The target was the transcriptional repressor SmtB from Chloroflexota.

Target sequence: MAKDKVTPAVASDLANLFDALSDPTRILIISALLDGEVGVSELVERLGLTKSAVSHQLRGLRDKRLIRTRKQGRNVFVCLDDDHVIELFKRGLDHVLHG

Starting minibinder sequence: SAADRLMDEFAEKVDAMLEAYKGLDEEEKAEMRASFTRVVREFLEKAVRRGLKIDWNELFDMLMYWRDEFDLSEESFAEVMRMAEEAKAEQEAQ

Folding the sequences together gives this model.
């Protein structure tokens, strides 16, 4: 293990990353984003939640740097922030589905 | 349409404010947040006055995006949303 790289600050950051993923709604949001950008309104429709509830979860995920948003004209899009998040999620998903 | 042009002009104006916002100190940022609220109010008043059919989903999405980018407090954002909901209700009553 890379013990010298896991300082108390890094341990806290890593714990926060896993904590951010410990919500089923956040997992569903991440799942919806695996194949690329999704518009905010489309995401709300897919999840069957209120816009307020999705917006709250998106702010939490953005604060943890798991997603980012961008605006193009009047349209707002959400995507996963980097490939490491995607890999982590897919690894966890594979474990749950296949043991 | 006239609604689309008004929305585009509004969005471009606020996006320009956001670019300026990034270079400001905290006192200037607070002033810019107040200006943002005023610009939203002026847009909503104009849209209602002209009877324009605004795409409210697009507006609410942009307002949520700008909430995060301007670091709006919950109180300030609640005021912005109240204004938008009132304008939407007024449009729907027409």
């Amino acid at each position: 293990m890379a013990k010298d790289k896991v300082t108390p600050a890094v341990a806290s950051d890593l714990a926060n990353l896993f904590d951010a993923l410990s919500d089923p709604t956040r997992i569903l949001i991440i799942s919806a984003l695996l194949d690329g950008e999704v518009g905010v309104s489309e995401l709300v429709e897919r999840l069957g939640l209120t816009k307020s509830a999705v917006s709250h979860q998106l702010r939490g995920l953005r604060d943890k740097r798991l997603i980012r948003t961008r605006k193009q004209g009047r349209n707002v899009f959400v995507c996963l922030d980097d490939d490491h998040v995607i890999e982590l999620f897919k690894r966890g998903l594979d474990h749950v589905l296949h043991g | 349409s006239a609604a689309d042009r008004l929305m585009d002009e509004f969005a471009e104006k606020v996006d320009a404010m956001l670019e300026a916002y990034k270079g400001l100190d905290e006192e200037e940022k607070a002033e810019m947040r107040a200006s943002f609220t005023r610009v939203v109010r002026e847009f909503l008043e104009k849209a209602v006055r002209r009877g324009l059919k605004i795409d409210w989903n697009e507006l609410f999405d942009m307002l949520m995006y700008w909430r995060d980018e301007f670091d709006l407090s919950e109180e300030s954002f609640a005021e912005v949303m109240r204004m938008a909901e009132e304008a939407k209700a007024e449009q729907e009553a027409q």

All structures and effects on binding were predicted by computer rather than measured.

The first design made E58R, D61S and Y65M in the starting binder, the initial baseline, and was predicted to be very harmful. In the baseline, Glu58 and Asp61 had formed salt bridges with target Arg74 and Lys51, respectively, while Tyr65 lay against target Thr69, Arg70, Lys71 and Val76. The mutant could not be placed reliably. Charge repulsion near Arg74 and loss of the aromatic ring were both plausible causes.

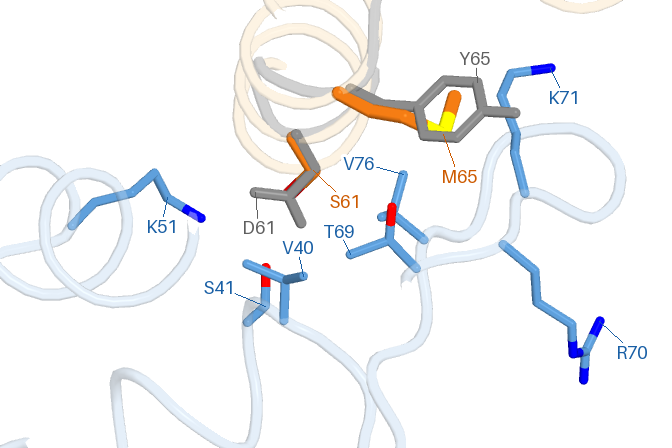
D61S and Y65M overlaid on the baseline pose near target Lys51, Thr69 and Lys71, with old side chains gray, new ones orange and target residues blue. Dashes in these pictures mark polar contacts in a single prediction; some don't hold up in repeat predictions, and the text doesn't count them.

D4E, A11K and E69L, also made in the starting binder, were expected to hurt severely. Binder Asp4 and Glu69 had paired with target Arg74 and Arg62, and Ala11 had grazed target Lys71 and Arg74. No dependable complex emerged, but a lysine beside two positive residues and the removal of a salt bridge may both have been costly.

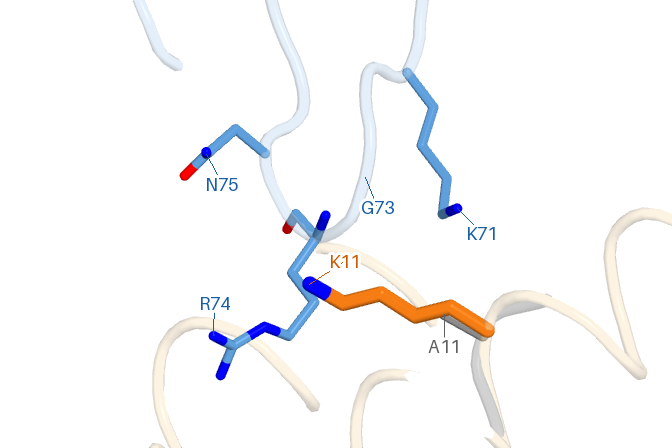
A11K overlaid on the baseline pose near target Lys71, Gly73 and Arg74.

The combination of A11E, E58S and R67P was predicted to be harmful. Binder Glu11 gained salt bridges to target Lys71 and Arg74, but binder positions 4 and 58 lost theirs to Arg74. Pro67 gave up the arginine's hydrogen bond to target Ser55 and, lacking a backbone amide hydrogen, may have strained the binder's third helix. New contacts with target Ser55 and Arg59 elsewhere apparently did not compensate.

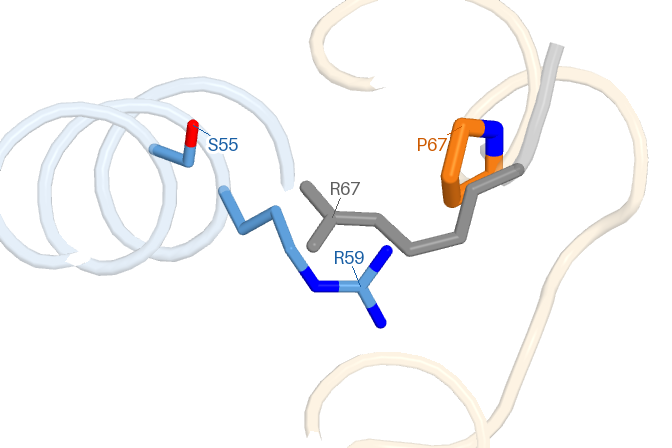
R67P beside target Ser55 and Arg59.

N57F with D61M was expected to help greatly. Binder Asn57 had only skimmed the surface, whereas Phe57 settled against target Val40, Val44, Lys51, Val54 and Ser55. One helical turn away, Met61 surrendered the aspartate's polar bonds to target Ser41 and Lys51, kept its contacts with Val40 and Val76, and added Ser55. The binder shifted, bringing its Arg67 into a salt bridge with target Asp63 and its Phe77 against target Arg59. Covering the valines with nonpolar side chains probably outweighed the lost bonds, although neither mutation was tested alone. This design became the baseline.

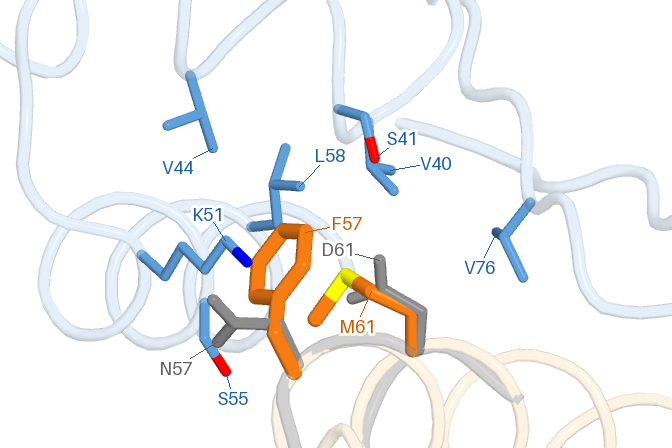
N57F and D61M near target Val40, Val44, Lys51 and Val76, with the old binder overlaid on the new pose.

Adding A11S, L18A and F60D was predicted to be helpful. Unlike alanine, binder Ser11 hydrogen-bonded to target Lys71 and the backbone of Gly73, and nearby binder Asp15 gained packing against Lys71. Binder position 18 had no lasting target contact in either form, and position 60 remained marginal. The small hydroxyl group offered the clearest explanation, though its contribution was not isolated. All three mutations joined N57F and D61M in the baseline.

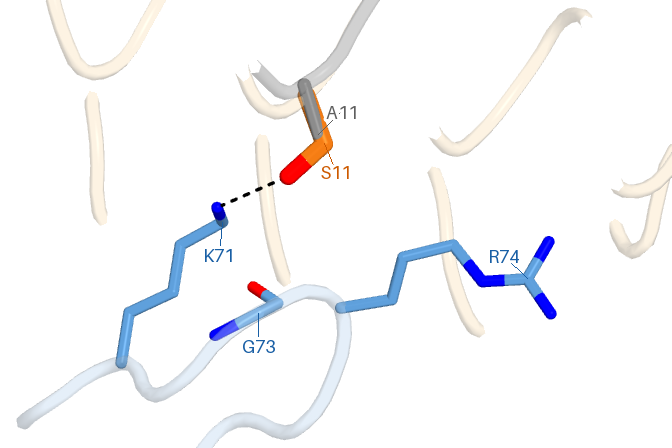
A11S beside target Lys71, Gly73 and Arg74.

Against this new baseline, D8W, S11N and F57Y were expected to hurt. Binder Trp8 could not replace the aspartate's salt bridge to target Arg74, and Asn11 kept the hydrogen bond to target Lys71 but not the one to Gly73. Binder Tyr57 preserved the ring's packing and added a hydrogen bond to the backbone of target Val40. The losses along the first helix seemed the likelier cause, but a cost from the tyrosine could not be excluded.

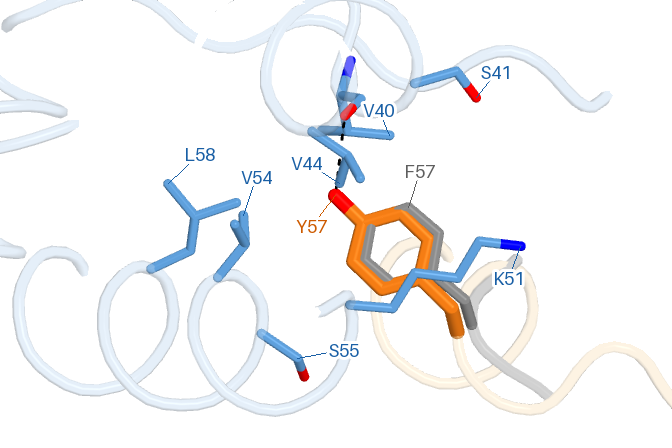
F57Y among target Val40, Val44, Lys51 and Val54.

A design pairing F57D with Y65W was predicted to be highly harmful. It yielded no trustworthy binding geometry, so only the old contacts offered clues. Aspartate put a charge where binder Phe57 had covered the target's valines, and burying a charge means stripping away its water. Tryptophan may also have fitted poorly where binder Tyr65 had met the target strand from Thr69 to Lys71.

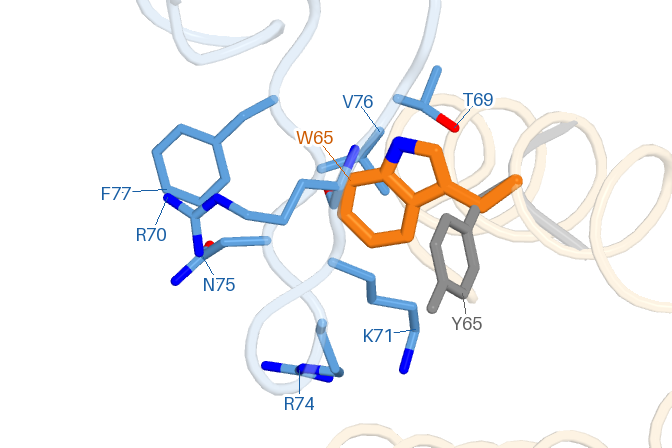
Y65W overlaid on the baseline pose near target Thr69, Arg70 and Lys71.

D15S, D60E and Y65F were together expected to hurt badly. Binder Ser15 lost the salt bridge to target Lys71, which paired with binder Glu60 instead. Phe65 left the strand for target Val40, Val44 and Lys51, while binder Phe57 lost touch with target Val54 and Ser55. These exchanges suggested a rearranged interface, perhaps because Asp15 had helped hold the binder in register.

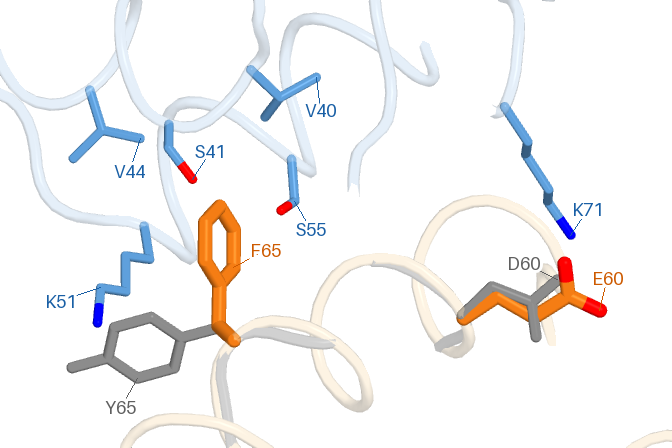
Y65F and D60E near target Val40, Val44, Lys51 and Lys71, with the old binder overlaid on the new pose.

The set F57S, M61A and W66Y was predicted to be very harmful. Binder Ser57 retained only target Lys51 from the phenylalanine's partners, and Ala61 still met target Val40 and Val76 but no longer Ser55. Binder Tyr66 added a hydrogen bond to target Lys71. That bond was probably a poor return for shrinking two side chains over the nonpolar patch.

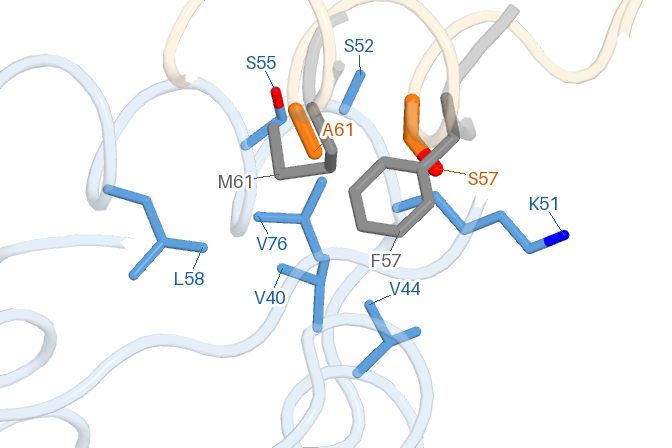
F57S and M61A near target Val40, Val44, Lys51 and Val76.

With F57D, W66D and R67W, predicted binding was hurt severely. The baseline's Phe57 had covered the valine patch, its Trp66 had rested on target Lys71, and its Arg67 had paired with target Asp63. The mutant's position was too uncertain to read contacts from. Removing two aromatic rings and a salt bridge at once left several possible causes.

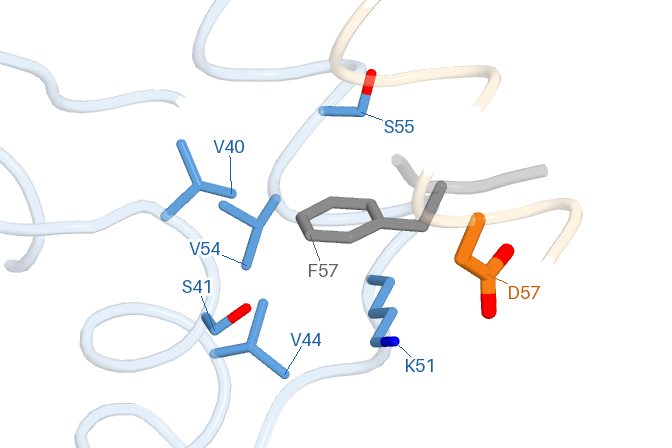
F57D near target Val40, Val44, Lys51 and Val54.

Y65H and F77M were predicted to be harmless, leaving binding about level. Binder His65 lay along target Thr69, Arg70 and Lys71 as tyrosine had, and hydrogen-bonded to Thr69. Binder Met77 lost the phenylalanine's contact with target Arg59. A different flat ring could apparently serve at position 65, although a gain and a loss might have cancelled. Neither mutation was carried forward.

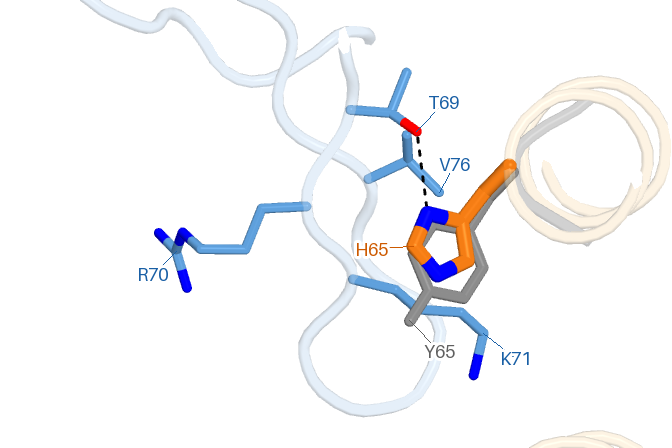
Y65H beside target Thr69, Arg70 and Lys71.

A design carrying D4E, M61A and Y65E was expected to hurt greatly. No reliable arrangement of the two proteins was found. D4E preserved the charge that had paired with target Arg74, but M61A shortened a side chain lying on target Val40 and Val76, and Y65E removed the ring from the target strand. Lost packing was a reasonable explanation, despite the added negative charge near target Lys71.

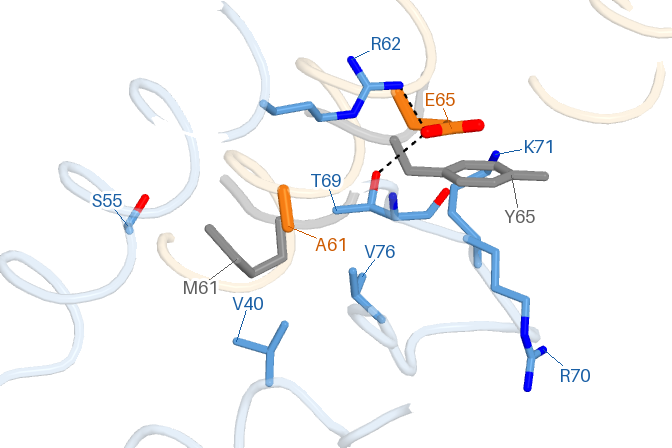
Y65E and M61A near target Val40, Thr69, Lys71 and Val76.

R50K, D60Q and M61S were predicted to be harmful. Binder position 50 made no persistent contact before or after, and position 60 only brushed the target. Ser61, however, kept just target Val76, losing Val40 and Ser55, and binder Met64 came away from target Arg59. A short polar side chain seemed a poor substitute for methionine's long nonpolar one.

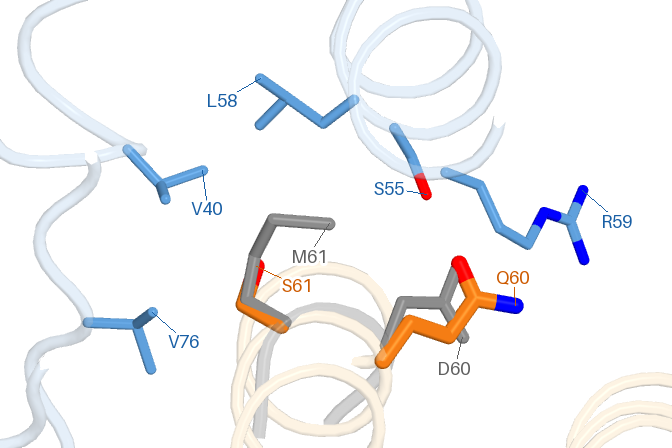
M61S and D60Q near target Val40, Ser55, Arg59 and Val76.

Combining F57D, D60Q and Y65W was expected to hurt substantially. The binder could not be positioned with confidence, just as when F57D and Y65W were tried as a pair. Removing the charge at binder position 60, which had lightly touched target Ser55 and Arg59, brought no evident rescue. Disrupted packing at the valine patch or the strand remained the likely cause.

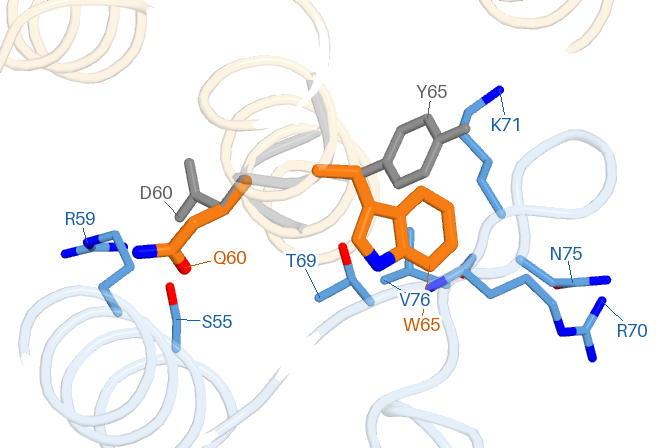
Y65W and D60Q overlaid on the baseline pose near target Ser55, Arg59, Thr69 and Lys71.

The pair D55N and D60E was predicted to be harmless, with no clear change. Binder Asn55 lost a faint contact with target Lys51, while the longer Glu60 reached target Ser55 with a hydrogen bond. The baseline was retained. Because D60E was tolerated here, the earlier setback involving it more likely arose from D15S, Y65F or the combination.

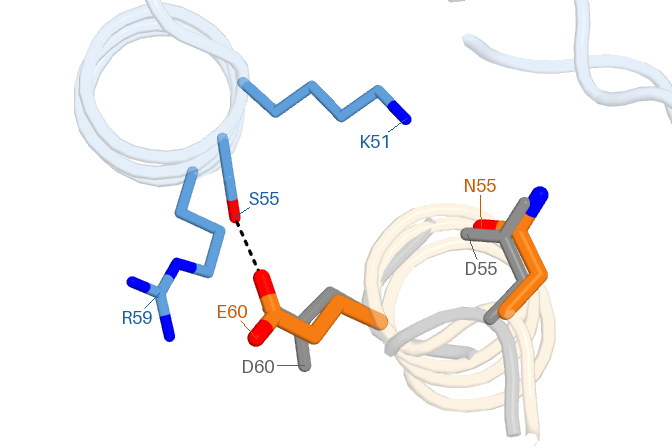
D60E and D55N near target Lys51, Ser55 and Arg59.

M7D together with F57E was expected to hurt severely. Binder Met7 had leaned on target Arg74, and Phe57 had covered the valines. The modelled complex was too doubtful to show what replaced those contacts. Although target Arg74 and Lys51 offered opposite charges nearby, the acids probably could not stand in for nonpolar packing.

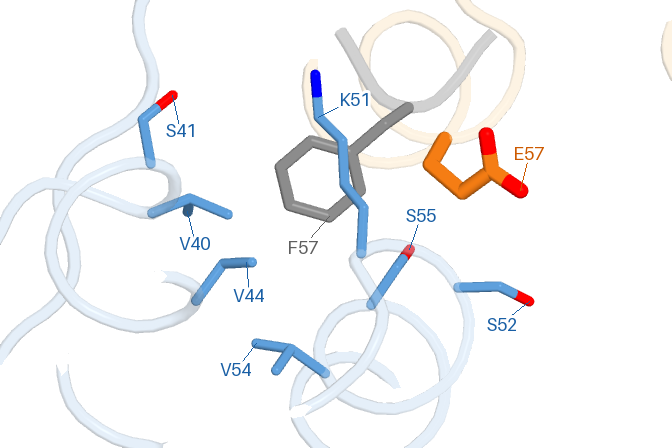
F57E near target Val40, Val44, Lys51 and Val54.

F57S with Y65F was predicted to be very harmful. Binder Ser57 touched target Lys51 and hydrogen-bonded to the backbone of Ser52, but no longer reached the valines. Binder Phe65 kept the tyrosine's contacts with target Thr69, Arg70 and Lys71. This pointed toward the missing ring at position 57, although Y65F was never tested separately and could have contributed.

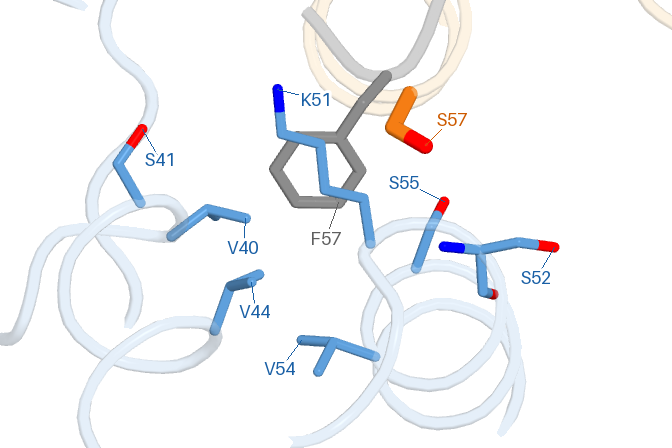
F57S near target Val40, Lys51, Ser52 and Val54.

The best design overall was the fifth, which carried A11S, L18A, N57F, F60D and D61M. It had a confidently modelled interface and was predicted to bind far better than the starting binder.

Final sequence: SAADRLMDEFSEKVDAMAEAYKGLDEEEKAEMRASFTRVVREFLEKAVRRGLKIDWFELDMMLMYWRDEFDLSEESFAEVMRMAEEAKAEQEAQ

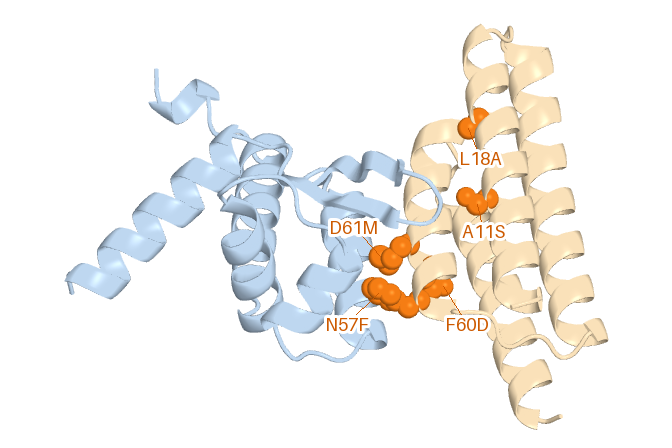
The final complex, with the target pale blue, the binder pale orange and side chains that differ from the start as orange spheres.

The predictions favored a binder whose third helix covered the target's nonpolar patch, with an aromatic Phe57 over target Val40, Val44 and Val54, and a long hydrophobic Met61 against target Val40 and Val76. Farther along, they favored a flat ring at position 65 against the target strand from Thr69 to Lys71. Tyrosine and histidine both served, whereas phenylalanine and tryptophan appeared only in combinations expected to hurt.

Around this core, the favored chemistry complemented a largely positive surface. Binder Asp4, Asp8 and Glu58 paired with target Arg74, binder Asp15 with target Lys71, and binder Asp68 with target Arg62, while binder Arg67 met the acidic target Asp63. A small polar Ser11 on the binder hydrogen-bonded to target Lys71 and Gly73, and binder Met7, Met62, Met64 and Trp66 packed against the target's long basic side chains. Binder positions 55, 60 and 77 appeared more forgiving.

The predictions argued against small or acidic residues at binder position 57, short ones at 61 and an acid at 65. They also disfavored proline in the third helix, positive charges near target Lys71 and Arg74, and removal of the acids paired with those two residues. Since every design changed several positions, these preferences were inferred from combinations of mutations.